# Nanobody mutations against L-rhamnose mutarotase from Clostridia

Target sequence: MERVAFRLKLRPGKKEEYKKMHDEIWPEMLAVLAEAKISNYTIWCSGDDLFGYYEVPDRNHSNRVLASSPVIARWNEVMANIYYPDIDPETGTVREMELMFKYNLTE

Starting nanobody, numbered sequentially along the chain: QVQLVESGGGLVQSGDSLRLSCTASGRFISRNIMGWYRQAPGKRRELVADIGPRGDARYADSVKGRFTISRDNTKDTVYLQMNSLKPEDTAVYYCNAFFGMAFLVYWGKGTQVTVSS

Predicted complex (target, then binder):
């Protein structure tokens, strides 16, 4: 089981809209998350900072499902008005967080 | 699969203008955030500007008021209009595309901009 933690930044004043989009998440989005085998997905907010965590058996599989989905493409278009990418300028990839502790995890 | 090709770099004098272009190929480019980053010799790569599919833009403080990012989704092209160029703007300029939920970032090979005093 792979565990992914990531950061994003909200555009100014967009916290409520971000929450609403997820509270009213499209059923099609839930179907894509299931196809990607994403589980235990939580997103947390402090000020304008977003922190996400999810688990997948195979990141290569999930990345292919997400990158090729027209549902995800529509979601990305809407969400681009709500947050900024948090790209690590040294690696050129999305800024991910290191796992520093785990307790009572299966596998 | 996704390819990004920058053009429009060159050697100019302080106070001049340049327009960079980045043409993307690949599925769903028009639905994603695109941006410009730059890296000067001996410095970290830094954000210059990015732009959402509907035109919402963000700029680094060092370029605000001088640079303008825009996009043409019919051509899958993003532009960086750079006005009032300074020697400090000398860098390799990289285009990128960010695929939101997939958390994938694609980069071009870069185009050199050199501003002489």
């Amino acid at each position: 089981m792979e565990r992914v933690a990531f950061r994003l930044k909200l555009r100014p004043g967009k916290k409520e809209e971000y929450k609403k989009m997820h509270d009213e998440i499209w059923p099609e989005m839930l179907a894509v998350l299931a196809e990607a085998k994403i589980s235990n997905y939580t997103i947390w907010c402090s000020g304008d900072d977003l922190f996400g965590y999810y688990e997948v058996p195979d990141r290569n599989h999930s990345n292919r499902v997400l990158a090729s989905s027209p549902v995800i493409a529509r979601w990305n278009e809407v969400m681009a008005n709500i947050y900024y990418p948090d790209i690590d300028p040294e690696t050129g990839t999305v800024r991910e967080m290191e796992l520093m502790f785990k307790y009572n995890l299966t596998e | 699969q996704v390819q990004l090709v920058e053009s429009g770099g060159g050697l100019v004098q302080s106070g001049d203008s340049l327009r960079l272009s980045c043409t993307a190929s690949g599925r769903f480019i028009s639905r994603n955030i695109m941006g410009w980053y730059r890296q000067a010799p001996g410095k970290r790569r830094e954000l210059v500007a990015d732009i959402g599919p509907r035109g919402d833009a963000r700029y680094a403080d060092s370029v605000k008021g001088r640079f303008t990012i825009s996009r043409d989704n019919t051509k899958d092209t993003v532009y960086l209009q750079m006005n009032s160029l300074k020697p400090e703007d000398t860098a390799v300029y990289y285009c990128n595309a960010f695929f939101g939920m997939a958390f994938l970032v694609y980069w071009g090979k870069g185009t050199q901009v050199t501003v002489s005093s």

All structures and binding outcomes here are computed predictions, not measurements.

## Round 1: p.Ile33Phe

Q: Would ordering p.Ile33Phe give me a better binder than the starting design, my first reference?

A: No, a worse one is predicted. In CDR1, isoleucine and phenylalanine both rest against the target's Ala80 and Pro85. New contacts form elsewhere, but binder Phe98 leaves target Tyr83, and binder Met101 loses its backbone hydrogen bond to target Asn76. The larger ring may unsettle the neighboring CDR3.

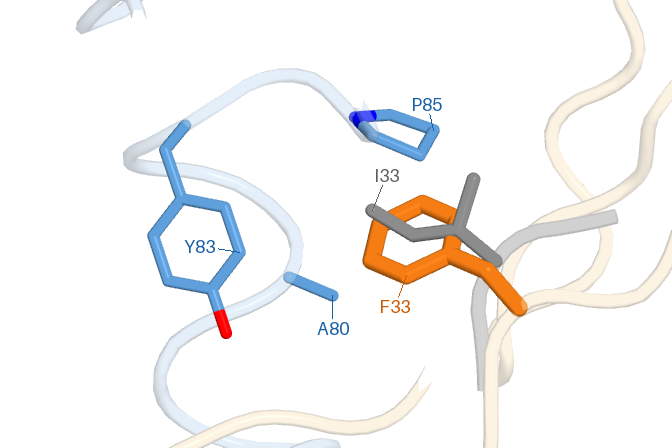
The p.Ile33Phe site with target Ala80, Tyr83 and Pro85, showing the old side chain in gray, the new in orange and target residues in blue. Throughout, dashed lines are the polar contacts of just the one model drawn; some don't hold up in repeat predictions, and the text doesn't count them.

## Round 2: p.Phe28Asp

Q: Does p.Phe28Asp strengthen or weaken the complex with the target?

A: It is predicted to weaken it. This CDR1 phenylalanine lies across the target's Ser68, Ser69, Pro70 and Ala73, where a short loop joins helices. Aspartate finds no lasting contact, and binder Asn32 loses its hydrogen bond to target Asn76. This uncharged patch seems to suit a broad nonpolar ring.

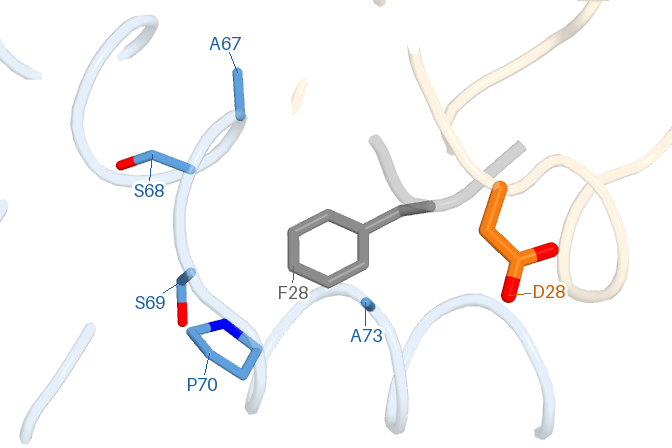
The p.Phe28Asp site with target Ala67, Ser68, Ser69, Pro70 and Ala73.

## Round 3: p.Arg31Lys

Q: Can you tell me whether p.Arg31Lys damages the interface?

A: No damage is expected; binding likely benefits, and this design becomes the reference. Like arginine, the CDR1 lysine packs against the target's helical Ala73 and Glu77, making both a salt bridge and a backbone-to-backbone hydrogen bond with Glu77. The unchanged contacts do not explain the gain.

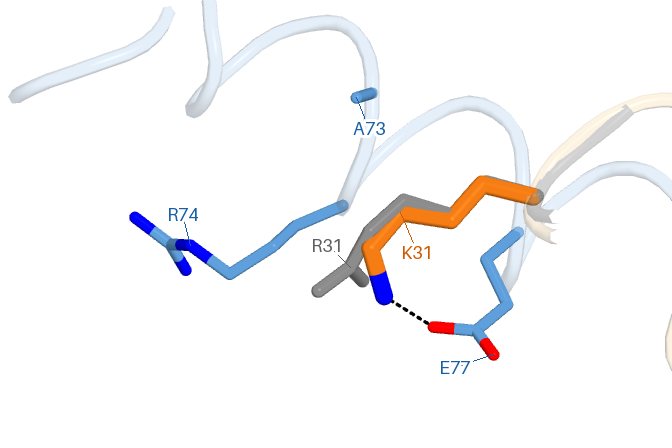
The p.Arg31Lys site with target Ala73, Arg74 and Glu77.

## Round 4: p.Arg54Asp

Q: Would I get a better binder by ordering p.Arg54Asp?

A: No, a far worse one is predicted. The CDR2 arginine only grazes target Asn81, whereas aspartate packs against it and adds a backbone hydrogen bond. However, binder Lys31 loses target Ala73 and its backbone bond to Glu77, and binder Asn32 loses target Asn76. Reversing the charge near the acidic Glu77 may dislodge CDR1.

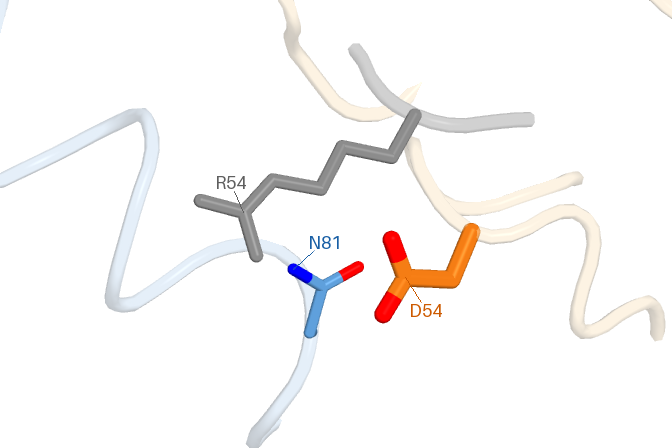
The p.Arg54Asp site with target Asn81.

## Round 5: p.Gly100His

Q: Is the complex stronger or weaker with p.Gly100His?

A: Weaker, by prediction. This CDR3 glycine lies just within reach of the target's Asn76 and Tyr83, while histidine packs against Leu8 and Tyr83. Backbone hydrogen bonds disappear from binder Lys31 to target Glu77 and from binder Met101 to target Asn76. The loop may need glycine's small size or flexibility to sit close to the helix.

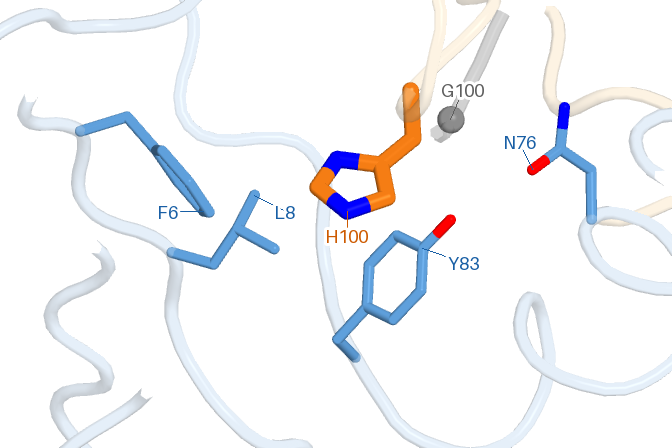
The p.Gly100His site with target Phe6, Leu8, Asn76 and Tyr83.

## Round 6: p.Asn32Ile

Q: Does p.Asn32Ile harm the interface?

A: Yes, predicted binding suffers. The CDR1 asparagine hydrogen-bonds to target Asn76, but isoleucine has no polar side-chain group and makes no stable contact. Neighboring Lys31 also loses its backbone bond to target Glu77, suggesting that the amide helps hold this loop in place.

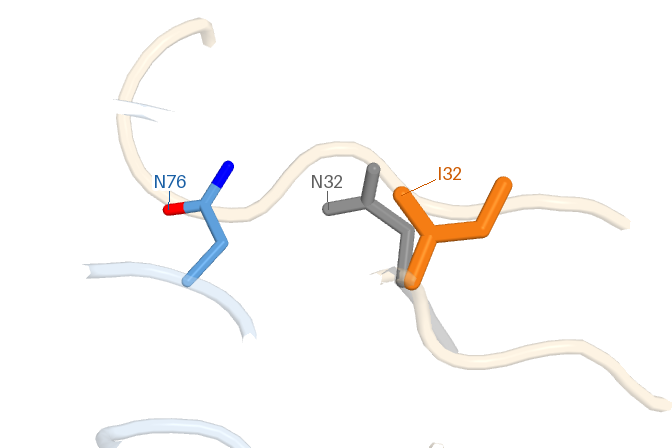
The p.Asn32Ile site with target Asn76.

## Round 7: p.Pro53Glu

Q: Would ordering p.Pro53Glu improve on the reference?

A: No, it is predicted to bind far worse. The CDR2 proline sits against the target's Glu77 and Ala80. Glutamate gains a backbone hydrogen bond to target Asn81, but leaves Ala80 and brings its negative charge close to Glu77. Repulsion and the loss of proline's rigidity may both contribute. Despite gains elsewhere, binder Phe28 loses target Ser68, and binder Lys31 loses target Ala73 and its backbone bond to Glu77.

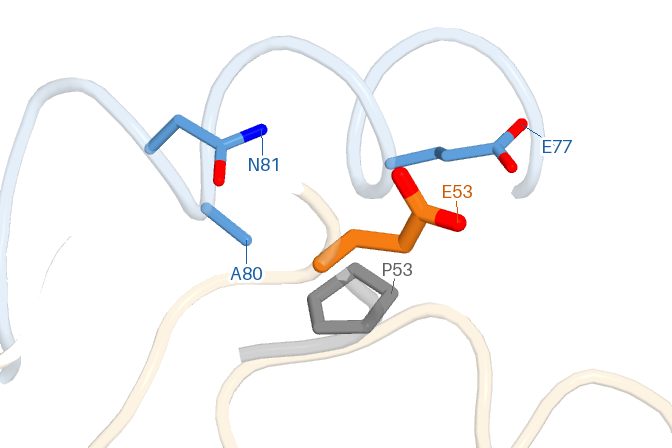
The p.Pro53Glu site with target Glu77, Ala80 and Asn81.

## Round 8: p.Asp50Tyr

Q: Does p.Asp50Tyr tighten or loosen the complex?

A: It is expected to loosen it. The CDR2 aspartate only brushes target Pro85, whereas tyrosine packs against the target's loop residues Arg11, Tyr84 and Pro85. Other contacts appear too, but hydrogen bonds break from binder Arg58 to the target's Pro85 backbone and from binder Lys31 to the Glu77 backbone. Making room for the ring may shift the binder.

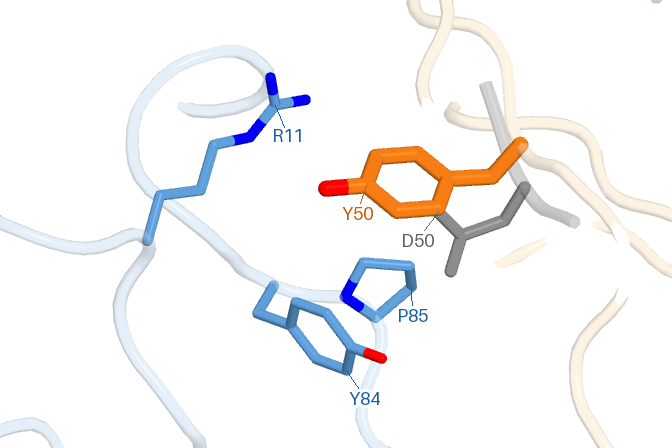
The p.Asp50Tyr site with target Arg11, Tyr84 and Pro85.

## Round 9: p.Phe28Pro

Q: Would you be able to tell me whether p.Phe28Pro damages the interface?

A: Yes, predicted binding suffers greatly. Proline keeps none of phenylalanine's contacts with the target's Ser68, Ser69, Pro70 and Ala73. Binder Lys31 and Asn32 also lose their hydrogen bonds to the target helix. As with aspartate, the missing aromatic ring is the likely cause, and proline's constrained backbone may further distort CDR1.

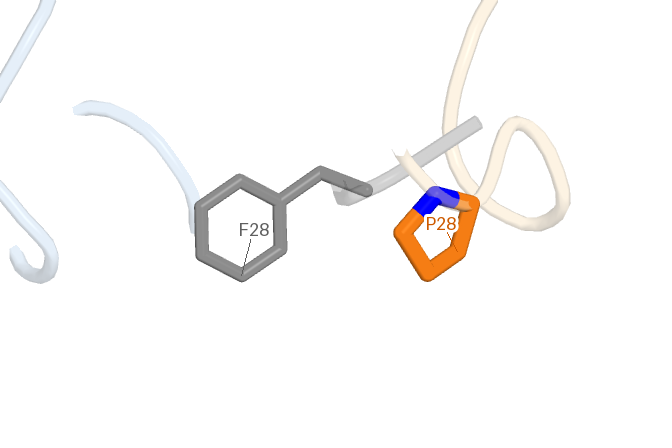
The p.Phe28Pro site, with the old binder overlaid on the new pose and no target residue near enough to draw.

## Round 10: p.Gly52Thr

Q: Would ordering p.Gly52Thr give me a better binder than I have now?

A: Yes, a better one is predicted, and it becomes the reference, carrying Lys31 forward. The CDR2 glycine has no regular contact with the target. Threonine packs against target Ala80 and hydrogen-bonds to Asn81. A small polar side chain seems to fill unused space beside the helix without costing other contacts.

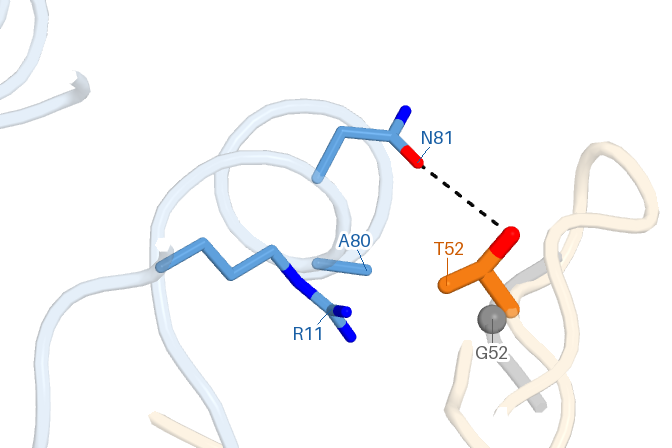
The p.Gly52Thr site with target Arg11, Ala80 and Asn81.

## Round 11: p.Thr52Asn

Q: Does p.Thr52Asn strengthen or weaken the complex?

A: Neither, by prediction, so threonine stays. Asparagine keeps the packing against target Ala80 and the hydrogen bond to Asn81, and adds a bond to the Ala80 backbone. Binder Arg54 also comes near the like-charged target Lys14, possibly offsetting that addition. Either small polar residue appears to serve.

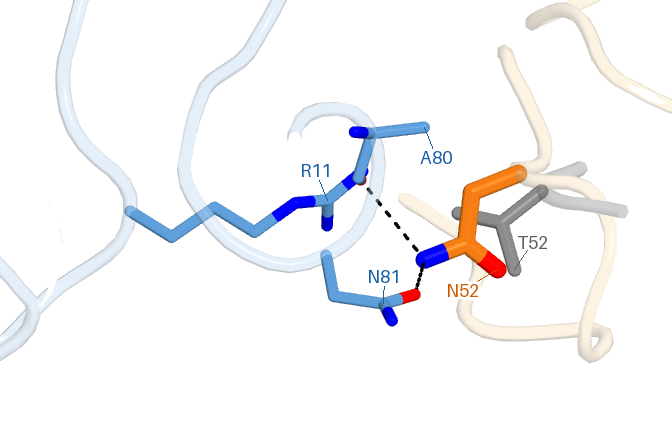
The p.Thr52Asn site with target Arg11, Ala80 and Asn81.

## Round 12: p.Phe103Leu

Q: Is p.Phe103Leu damaging to the interface?

A: No, predicted binding benefits, and this design becomes the reference. The CDR3 phenylalanine touches the target's Phe6, Tyr54 and Leu66, while leucine contacts Phe6 and Val94. Binder Phe98 gains target Val94 and binder Met101 gains target Met29, though other packing is lost and binder Arg58 nears the like-charged target Arg11. A smaller hydrophobic residue may let CDR3 settle better into this nonpolar region.

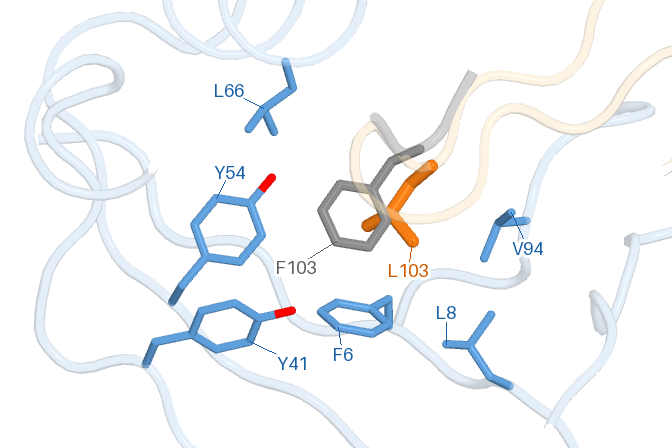
The p.Phe103Leu site with target Phe6, Leu8, Tyr41, Tyr54, Leu66 and Val94.

## Round 13: p.Arg54Lys

Q: Would I gain a better binder by ordering p.Arg54Lys?

A: No, an equivalent one is predicted, so arginine stays. In the current reference, this CDR2 arginine packs against target Asn81 and hydrogen-bonds to it, whereas lysine hardly reaches it. Given the earlier aspartate result, charge may matter more here than the contact with Asn81.

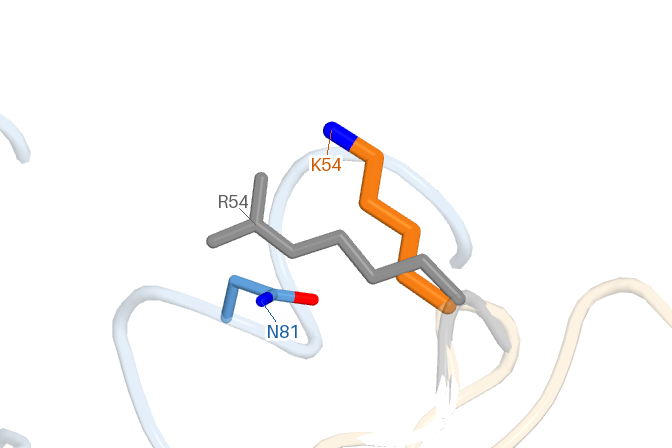
The p.Arg54Lys site with target Asn81.

## Round 14: p.Ile33Gly

Q: Does p.Ile33Gly make the complex stronger or weaker?

A: Much weaker, by prediction. Isoleucine now packs against the target's Ala80 and Tyr84, while glycine only skims Ala80. CDR2 gains contacts, but binder Phe28 comes away from the target's Ser68, Ser69 and Pro70. Since phenylalanine also falls short here, a medium-sized hydrophobic residue seems best at bracing CDR1.

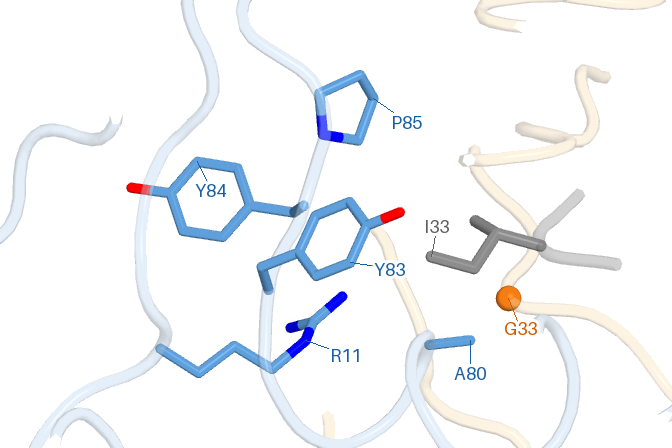
The p.Ile33Gly site with target Arg11, Ala80, Tyr83, Tyr84 and Pro85.

## Round 15: p.Lys31Val

Q: Can you tell me whether p.Lys31Val hurts the interface?

A: Yes, binding is expected to suffer. Valine still packs against the target's Ala73 and Glu77, but loses the salt bridge and backbone hydrogen bond to Glu77. Binder Asn32 also loses target Asn76, and new packing by binder Phe99 does not compensate. The positive charge shared by lysine and arginine appears important in this part of CDR1.

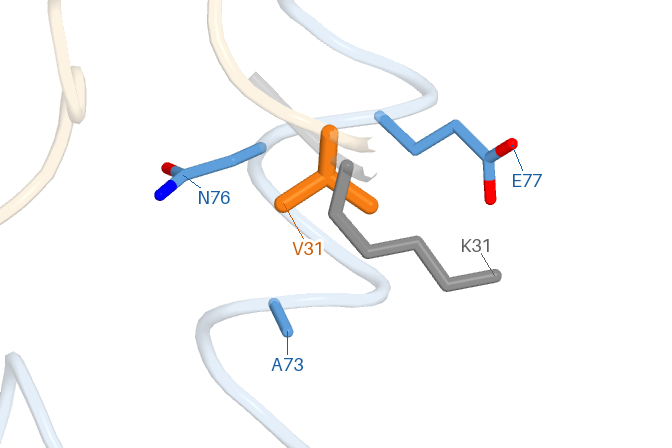
The p.Lys31Val site with target Ala73, Asn76 and Glu77.

## Round 16: p.Asn96His

Q: Would ordering p.Asn96His give me a better binder than the reference?

A: No, the predicted binder is about equivalent, so asparagine stays. At the base of CDR3, both residues make only glancing contact with the target's loop residue Ile87. Binder Trp107 stops packing against Ile87, with little apparent cost. Position 96 seems peripheral.

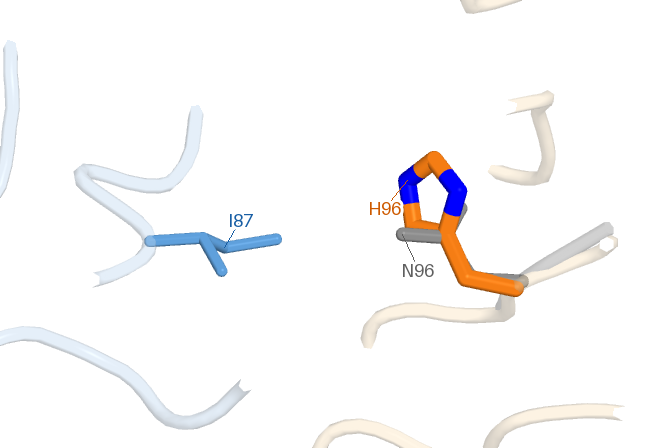
The p.Asn96His site with target Ile87.

## Round 17: p.Ala102Thr

Q: Does p.Ala102Thr strengthen or weaken the complex with the target?

A: It is predicted to do neither, so alanine stays. This CDR3 alanine lightly touches the target's helical Asn63, Leu66 and Ala67, while threonine packs against Leu66. Binder Phe99 gains a backbone hydrogen bond to target Asn76 and binder Met101 reaches target Leu33, but binder Leu104 leaves target Asn63. The changes may roughly cancel.

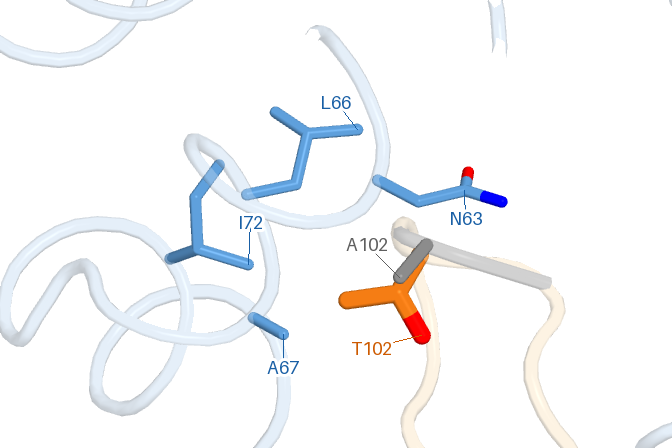
The p.Ala102Thr site with target Asn63, Leu66, Ala67 and Ile72.

## The design with p.Arg31Lys, p.Gly52Thr and p.Phe103Leu

Q: Which design is best overall?

A: The reference from round 12, which carries these three mutations. It is predicted to bind far better than the starting nanobody, and its interface is modelled with confidence.

Final sequence: QVQLVESGGGLVQSGDSLRLSCTASGRFISKNIMGWYRQAPGKRRELVADITPRGDARYADSVKGRFTISRDNTKDTVYLQMNSLKPEDTAVYYCNAFFGMALLVYWGKGTQVTVSS

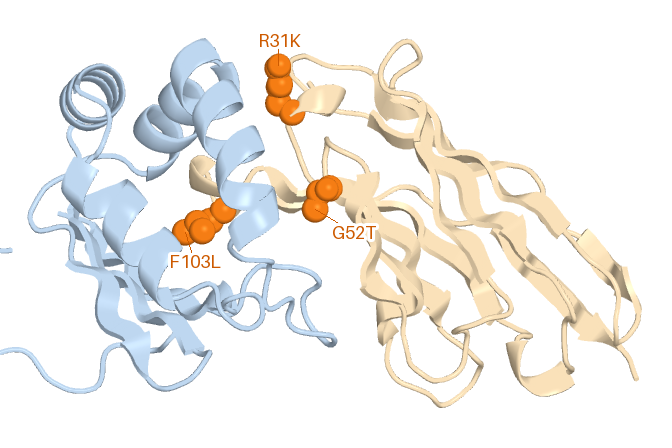
The whole final complex, with the target in pale blue, the binder in pale orange and side chains that differ from the start as orange spheres.

Q: What does this target want from a binder?

A: The predictions favor a close fit along the target helix running from Ala73 to Asn81. In CDR1, that means aromatic Phe28 over target Ser68 to Ala73, a positive residue at 31, preferably lysine, facing target Glu77, polar Asn32 bonded to target Asn76, and medium-sized Ile33 against target Ala80. In CDR2, they favor threonine or asparagine at 52, proline at 53, and arginine or lysine at 54.

In CDR3, they favor glycine over histidine at 100 and leucine over phenylalanine at 103, beside target Phe6 and Val94. Binder Phe98, Met101, Val105 and framework Trp107 supply further hydrophobic packing in the model, though none was mutated. Positions 96 and 102 tolerate the substitutions tried.

The predictions disfavor acidic residues at binder positions 53 and 54, bulky rings at 33, 50 and 100, and stripping away the large nonpolar side chains at 28 or 33. Added contacts tend not to pay when the binder's hydrogen bonds to target Asn76 and Glu77 are lost along the way.